# Redesigning a minibinder against a PadR-family regulator

The starting design was a 93-residue helical minibinder that rested its first and fourth helices against the target, a transcription regulator PadR N-terminal domain-containing protein from Bacillota.

Target sequence: MNCDEIVSGLILEFRRGTLIMVVLAQLNKPMYGYSLIKELEGKGISIEGNTLYPLLRRLESQGLLKSEWETDETKPRKYYIITEDGKLVYKKIKAHWEKFSQSINALMEVE

Starting design: SKEKERRIKKFARLLDIWLEYFKDKDSKALKILKKAAKKLKGGPSKYQKARKILIKAKKQLEKEIAKIEVGSKEWIDALDLLDFIKDFIKLLQ

Structure prediction before any mutation:
Amino acid sequence: MNCDEIVSGLILEFRRGTLIMVVLAQLNKPMYGYSLIKELEGKGISIEGNTLYPLLRRLESQGLLKSEWETDETKPRKYYIITEDGKLVYKKIKAHWEKFSQSINALMEVE
Amino acid sequence: SKEKERRIKKFARLLDIWLEYFKDKDSKALKILKKAAKKLKGGPSKYQKARKILIKAKKQLEKEIAKIEVGSKEWIDALDLLDFIKDFIKLLQ
Repeated sequence: MNCDEIVSGLILEFRRGTLIMVVLAQLNKPMYGYSLIKELEGKGISIEGNTLYPLLRRLESQGLLKSEWETDETKPRKYYIITEDGKLVYKKIKAHWEKFSQSINALMEVE
Repeated sequence: SKEKERRIKKFARLLDIWLEYFKDKDSKALKILKKAAKKLKGGPSKYQKARKILIKAKKQLEKEIAKIEVGSKEWIDALDLLDFIKDFIKLLQ
């Protein structure tokens, strides 16, 4: 097992652990799933539909998101938006991440 | 309830829009969905029969999605349709 292979695996674990925060952050306005994929790509976060759509459904089942079916153009689209419970969860997770990242940075410094 | 009936009618209209969107596709799942759409026009007495037909369409669509290239536009559209069918089945419960 070489160093580059190990690094690649660890980077994937970083991204997996932060995806929920990123999704909740973006859904302060109504968005449908494909629009969310494109928005995240524009901000440098690549995610596939086979990862995002199951996550959205799970967050809705947990009460953190709500959704509605609308027709905009040629097909129906499902829009998601964060709920009040979701905003509370996001605020707490974001605060925890900020504290955690500060602790990680401090531990990695040579004193 | 009257709110539930209004939502069912909305979903029936959305199903017709889905079928128009896919009008050029030849699919067993779409043929089953057309039967569900017709059954829904029969009103509330037909909703449980329509629900059973939607469950059949869901299972068939899952099989068809497995053959579509992951990440393609066709695959994304099919996942959206599947998600719609699942929501409609739940609404009709």

Binder helix 1 laid mostly hydrophobic side chains over target W69, on a strand, and the target loop T74–P76. Helix 4 reached the target's helices at Y34, G49, N50 and Y53, while its aspartates paired with target R57, K75 and K78.

All structures and binding outcomes here were computed, not measured. In each round, a script made changes to the running best, initially the starting design. Target residues are labelled as such; all others belong to the binder.

## Round 1: L14Y and D87N

L14, in helix 1, lay against target W69 and P76. D87, in helix 4, hydrogen-bonded to target W69 and formed a salt bridge with target K78. The predicted effect of L14Y with D87N on binding was detrimental.

Y14 added contact with target E70 and T71, while N87 kept the hydrogen bond but lost the bridge. The missing charge or the bulkier ring could have been responsible.

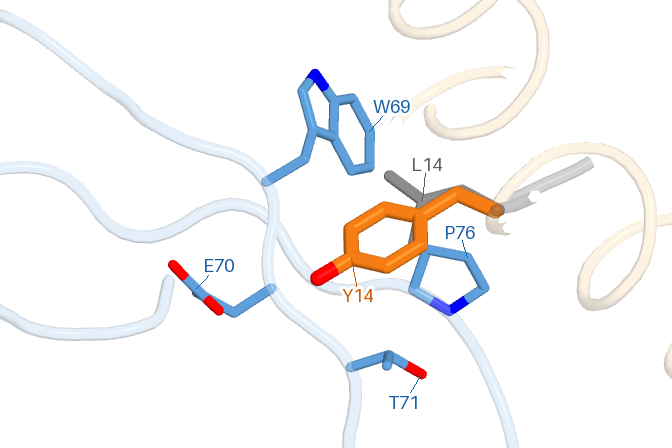
L14Y beside target W69, E70, T71 and P76, with the old side chain gray, the new one orange and target residues blue. The close-ups each come from a single predicted structure, whose polar contacts are dashed; some don't hold up in repeat predictions, and the text doesn't count them.

## Round 2: K10R and D77E

K10, in helix 1, paired with target E68 and E70 and hydrogen-bonded to the backbone of target W69. D77, in helix 4, paired with target K75. The call for K10R with D77E was that predicted binding stayed flat.

R10 retained only the backbone bond, and E77 just grazed target K75, suggesting that the lost salt bridges had contributed little. The starting design stayed in place.

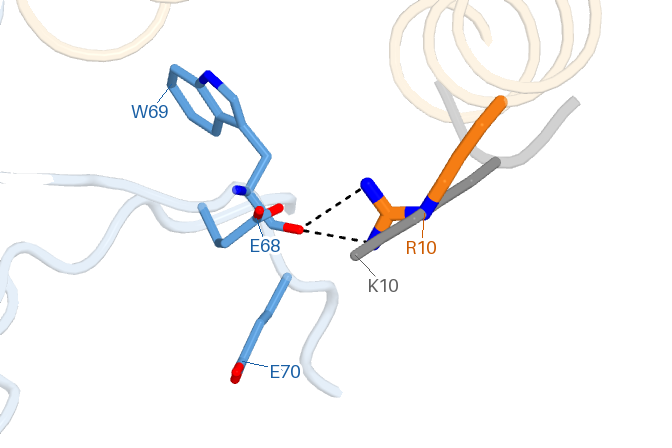
K10R with target E68, W69 and E70.

## Round 3: L14M and K90E

L14 touched target W69 and P76, whereas K90, in helix 4, had no lasting partner. With L14M and K90E made, recognition of the target was predicted to improve, and both changes entered the running best.

M14 kept the leucine's partners and E90 gained a salt bridge to target R57, although D83 slipped off target W69. Reversing a charge near an arginine plausibly helped, as might methionine's flexibility, but neither change was tested alone.

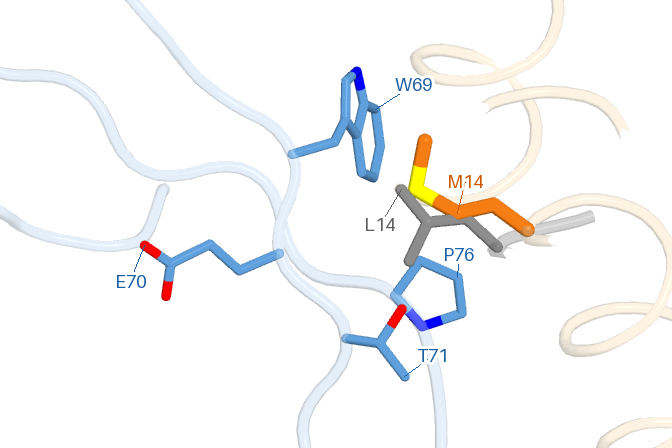
L14M with target W69, E70, T71 and P76.

## Round 4: R7N and D87E

R7, in helix 1, only brushed target E68. D87 now bridged both target R57 and K78 while bonding to target W69. The computed effect of R7N with D87E on binding was unfavorable.

N7 made no stable contact, and E87 lost target R57. Hydrogen bonds from K10, D80 and D83 also disappeared, though W18 and V70 gained contacts. The longer acid may have fitted poorly between the target's basic residues.

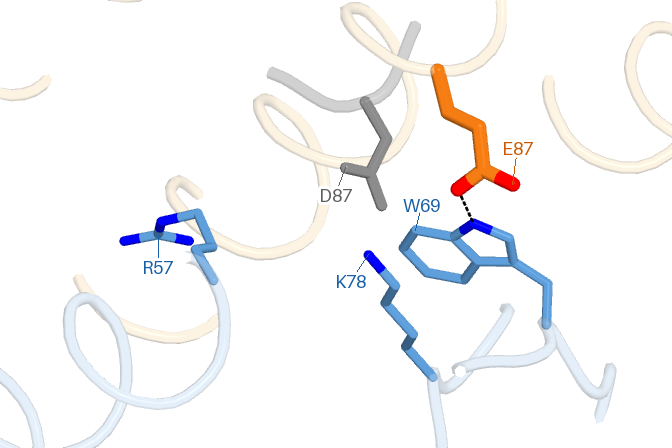
D87E with target R57, W69 and K78.

## Round 5: K10R and W18F

K10 held target E68 and the backbone of target W69, and W18, also in helix 1, covered target K75 and P76. For K10R with W18F, modelled binding came out level.

R10 preserved the lysine's contacts. F18 kept the loop contacts and added target W69, so a smaller aromatic ring appeared sufficient. Neither change was kept.

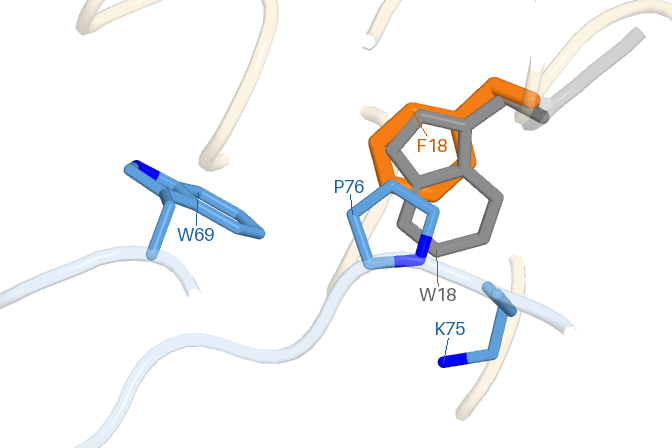
W18F with target W69, K75 and P76.

## Round 6: Y21L and D87E

Y21, in helix 1, leaned on target T74 and K75, and D87 linked target R57, W69 and K78. Were Y21L and D87E made, recognition was expected to deteriorate sharply.

L21 no longer reached target T74, E87 again lost target R57, and K10 lost its bridge to target E68. Removing the ring may have compounded a poor fit at position 87.

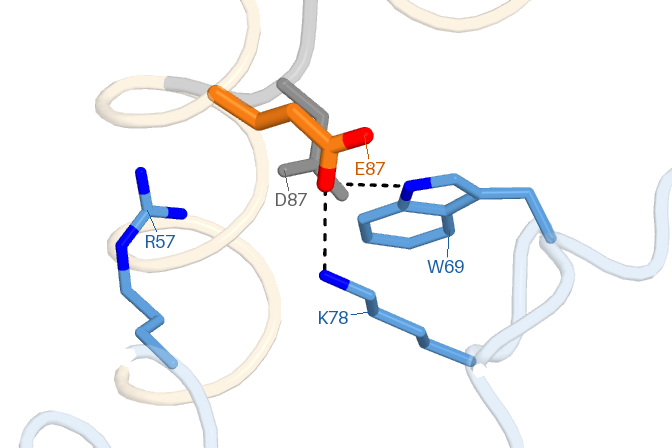
D87E beside target R57, W69 and K78.

## Round 7: V70E

V70 sat in a binder loop without a consistent target contact. The predicted effect of V70E on binding was neutral.

E70 of the binder came near the like-charged target E48, and K10 lost its backbone hydrogen bond. Solvent or loop movement may have softened the repulsion. Valine stayed.

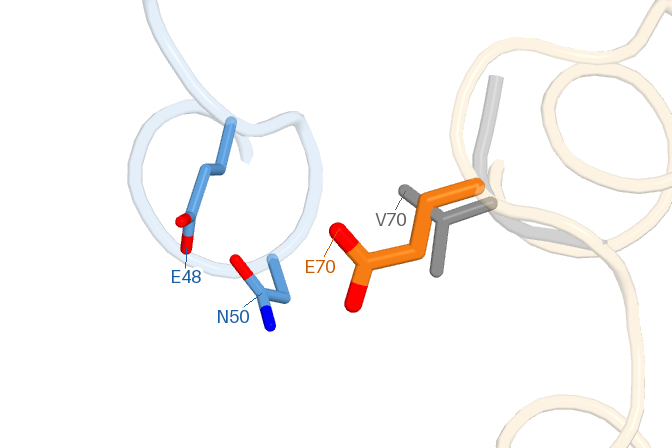
V70E with target E48 and N50.

## Round 8: D87E

D87, the partner of target R57, W69 and K78, was this time changed alone. The call for D87E was that predicted binding went down.

E87 held target W69 and K78 but not R57. K10 lost its salt bridge and backbone bond, and K86 came away from target R57. Since the charge was unchanged, the extra methylene probably misplaced the carboxylate, which could also account for part of the losses in rounds 4 and 6.

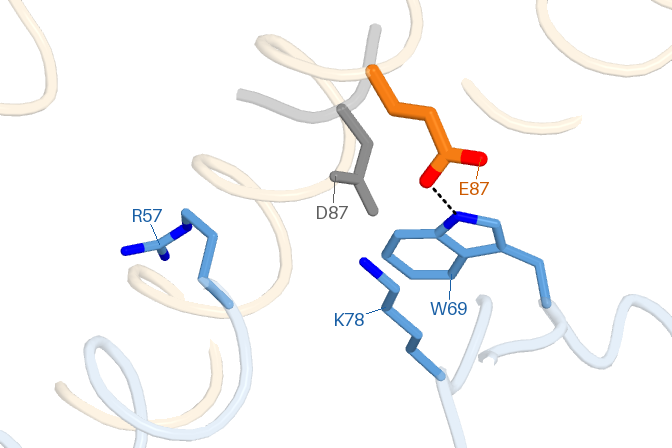
D87E among target R57, W69 and K78.

## Round 9: R7Y and D83E

R7 skimmed target E68. D83, in helix 4, touched target Y53, bridged target R57 and K78, and hydrogen-bonded to target Y80. With R7Y and D83E made, recognition was predicted to continue unaltered.

Y7 found no regular partner. E83 gave up target K78 and Y80 but gained contact with target W69 and a backbone hydrogen bond with target R57, perhaps an even trade. K10, W75 and E90 also shed contacts. The pair was not adopted.

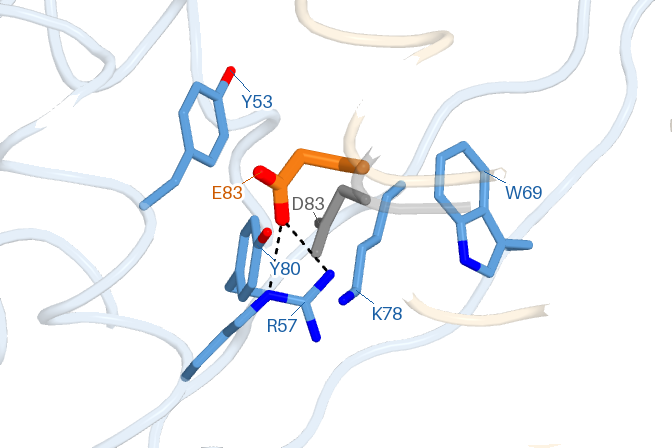
D83E with target Y53, R57, W69, K78 and Y80.

## Round 10: D80F and E90Y

D80, in helix 4, hydrogen-bonded to target Y53 and paired with target K75, while E90 paired with target R57. The modelled effect of D80F with E90Y on binding was detrimental.

F80 merely rested against target Y53, and Y90 had no persistent contact. Aromatic rings were probably poor substitutes for acids facing this basic surface, though the cost could not be assigned to either change.

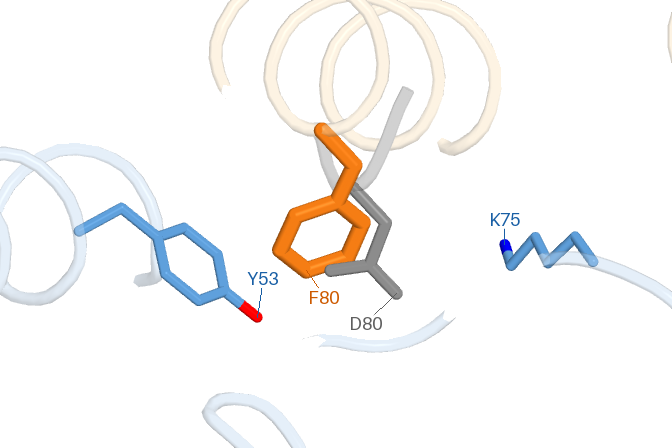
D80F with target Y53 and K75.

## Round 11: F11L and D83T

F11, in helix 1, lay on target W69, and D83 engaged target Y53, R57, K78 and Y80. For F11L with D83T, the computed call on binding was flat.

L11 and T83 both touched target W69, but the aspartate's polar links were gone. New contacts from M14 to target E70 and from K86 to target R57 may have compensated, or those links mattered less than they appeared to. Neither change was retained.

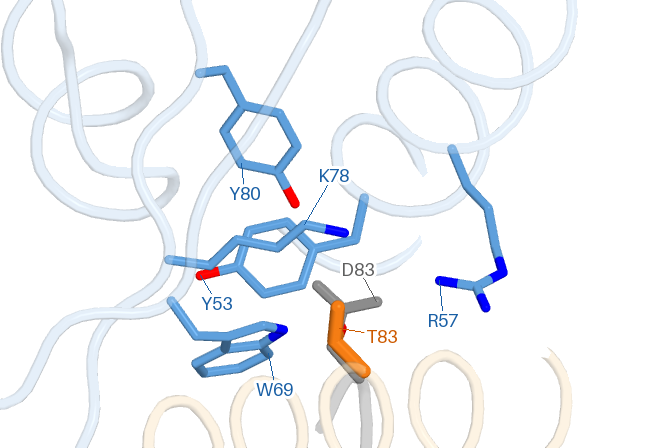
D83T with target Y53, R57, W69, K78 and Y80.

## Round 12: I17Y and D77Y

I17, in helix 1, nestled against target T71, K75 and P76, and D77 bridged to target K75. Were I17Y and D77Y made, recognition was expected to weaken.

Y17 lost target K75, while Y77 touched that lysine without pairing with its charge. The large rings may have suited the space around the target loop poorly, though their effects were not separated.

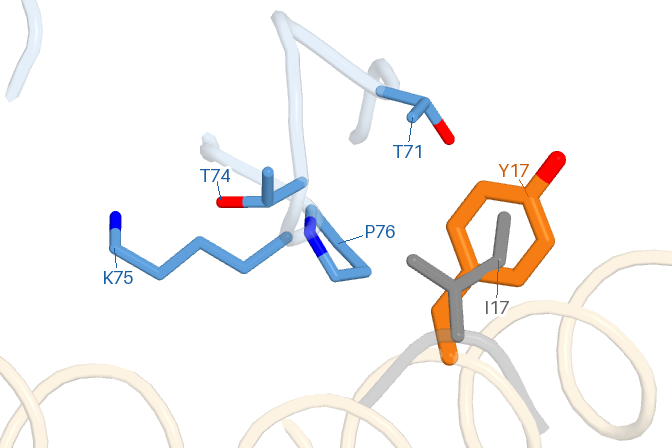
I17Y with target T71, T74, K75 and P76.

## Round 13: D83E

D83, in contact with target Y53, R57, K78 and Y80, was now lengthened on its own. The effect of D83E on predicted binding was neutral.

As in round 9, E83 exchanged target K78 and Y80 for target W69 and a backbone bond with target R57, while K10, W75 and D80 lost contacts. Position 83 seemed more accommodating than position 87. Aspartate remained.

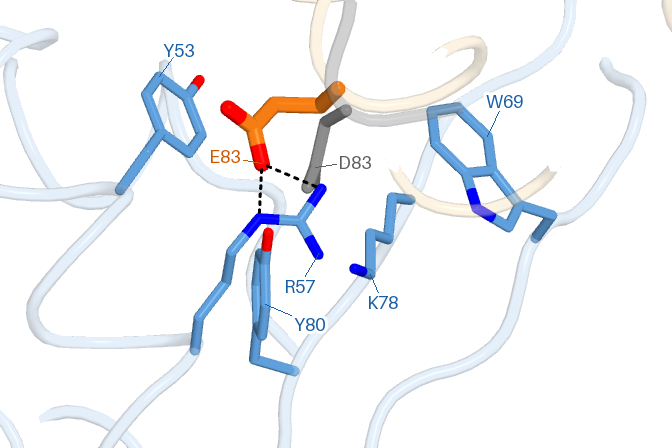
D83E beside target Y53, R57, W69, K78 and Y80.

## Round 14: D77T

D77 formed a salt bridge with target K75. The call for D77T was that modelled binding held steady, and the change was not kept.

T77 still touched the lysine, so the charge appeared dispensable. By inference, the loss in round 12 owed more to one or both tyrosines than to the missing bridge.

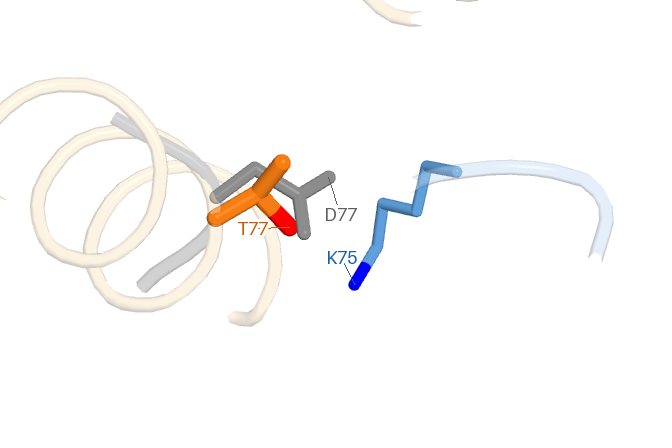
D77T with target K75.

## Round 15: D80N and D87A

D80 held target Y53 and K75, and D87 held target R57, W69 and K78. With D80N and D87A made, recognition was predicted to deteriorate greatly.

N80 only grazed target Y53 and W69, and A87 scarcely reached target W69. K10, D83 and K86 lost contacts too, despite gains at Y21, V70 and I76. Neutralizing both acids likely dismantled much of the polar network along helix 4.

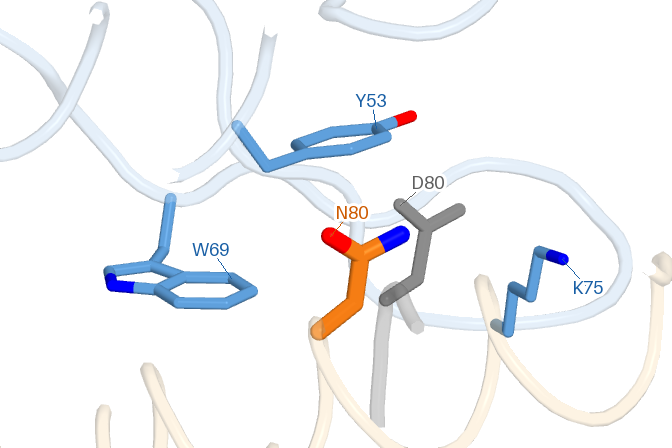
D80N with target Y53, W69 and K75.

## Round 16: I76P and K86A

In helix 4, I76 met target Y34 and K86 lay alongside target R57. The computed effect of I76P with K86A on binding was neutral.

The binder's new P76 still met target Y34, and A86 had little contact with target R57. Proline was perhaps tolerated because it sat near the start of the helix, and removing the lysine may have traded packing for less repulsion. Neither was carried forward.

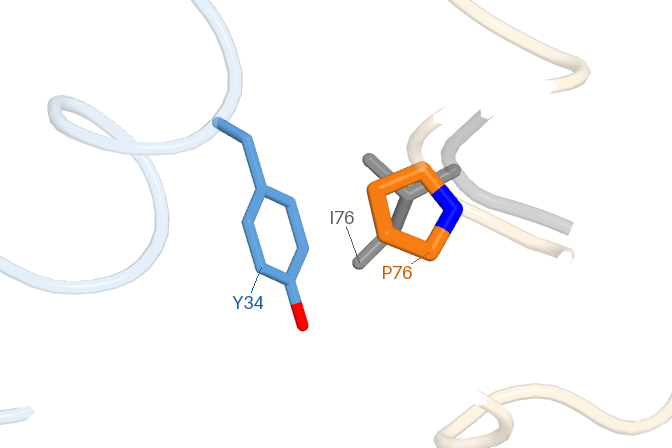
I76P with target Y34.

## Round 17: F84Y and E90G

F84, in helix 4, pressed against target W69, and E90 bridged to target R57. For F84Y with E90G, predicted binding was flat, and the running best stood.

Y84 preserved the ring contact, while G90 made no lasting contact. Unless the tyrosine masked a loss, the E90 bridge was not essential. The gain in round 3 may therefore have come from M14 or from removing K90.

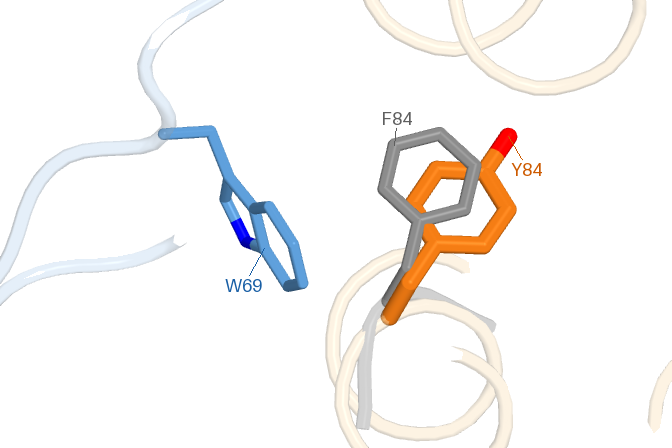
F84Y with target W69.

## Round 18: W75Q

W75, early in helix 4, lay over target G49 and N50. With W75Q made, recognition was expected to improve, and the change joined the running best.

Q75 only brushed target N50. V70 settled against target E48, while K10 lost its backbone bond and Y21 lost target T74. These contacts did not readily explain the gain; possibly a smaller, polar side chain suited this polar patch better.

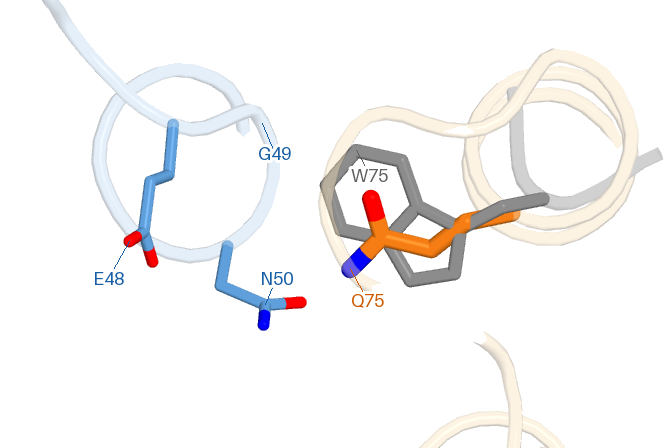
W75Q with target E48, G49 and N50.

## Round 19: G43P and D83E

G43, in a binder loop, had no regular target partner. D83 now engaged target Y53, R57, W69, K78 and Y80. The predicted effect of G43P with D83E on binding was neutral.

P43 stayed uninvolved, and E83 lost target K78 and Y80, again suggesting that those links were expendable. Neither change was kept.

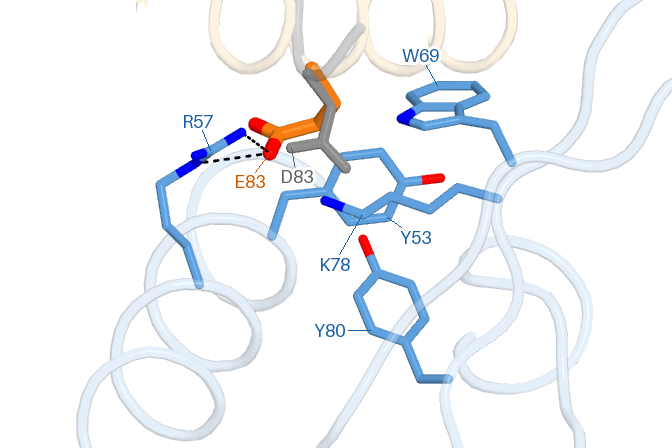
D83E among target Y53, R57, W69, K78 and Y80.

## The resulting design

The overall best carried L14M, W75Q and K90E. Its predicted binding was far better than that of the starting design, and its interface was modelled with confidence.

Final design: SKEKERRIKKFARMLDIWLEYFKDKDSKALKILKKAAKKLKGGPSKYQKARKILIKAKKQLEKEIAKIEVGSKEQIDALDLLDFIKDFIELLQ

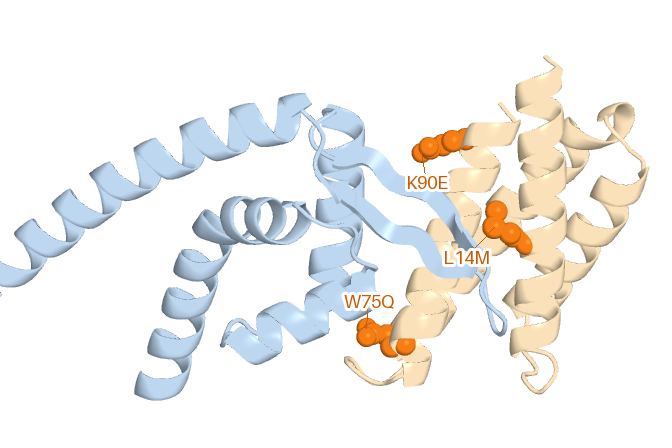
The whole final complex, with the target pale blue, the binder pale orange and side chains that differ from the start as orange spheres.

## What this target wants from a binder

The predictions favored an acidic face on helix 4 opposite target R57, K75 and K78. Aspartate at position 87 was the clearest preference: every replacement design fared worse, including glutamate alone. D80 also looked worth keeping, though it was only changed in pairs. Position 90 did well with glutamate, without clearly needing it.

On helix 1, the favored design covered target W69 and the neighboring loop with hydrophobic F11, M14, I17, W18 and Y21, supported by F84 from helix 4. Leucine at 11, phenylalanine at 18 and tyrosine at 84 were tolerated in paired changes. At position 75, glutamine was preferred to tryptophan, and positions 77 and 83 accepted glutamate or threonine.

The predictions argued against lengthening or neutralizing D87 and against stripping the acids from positions 80 and 90 together. More tentatively, since each came with another change, they discouraged tyrosine at 14, 17 or 77 and leucine at 21.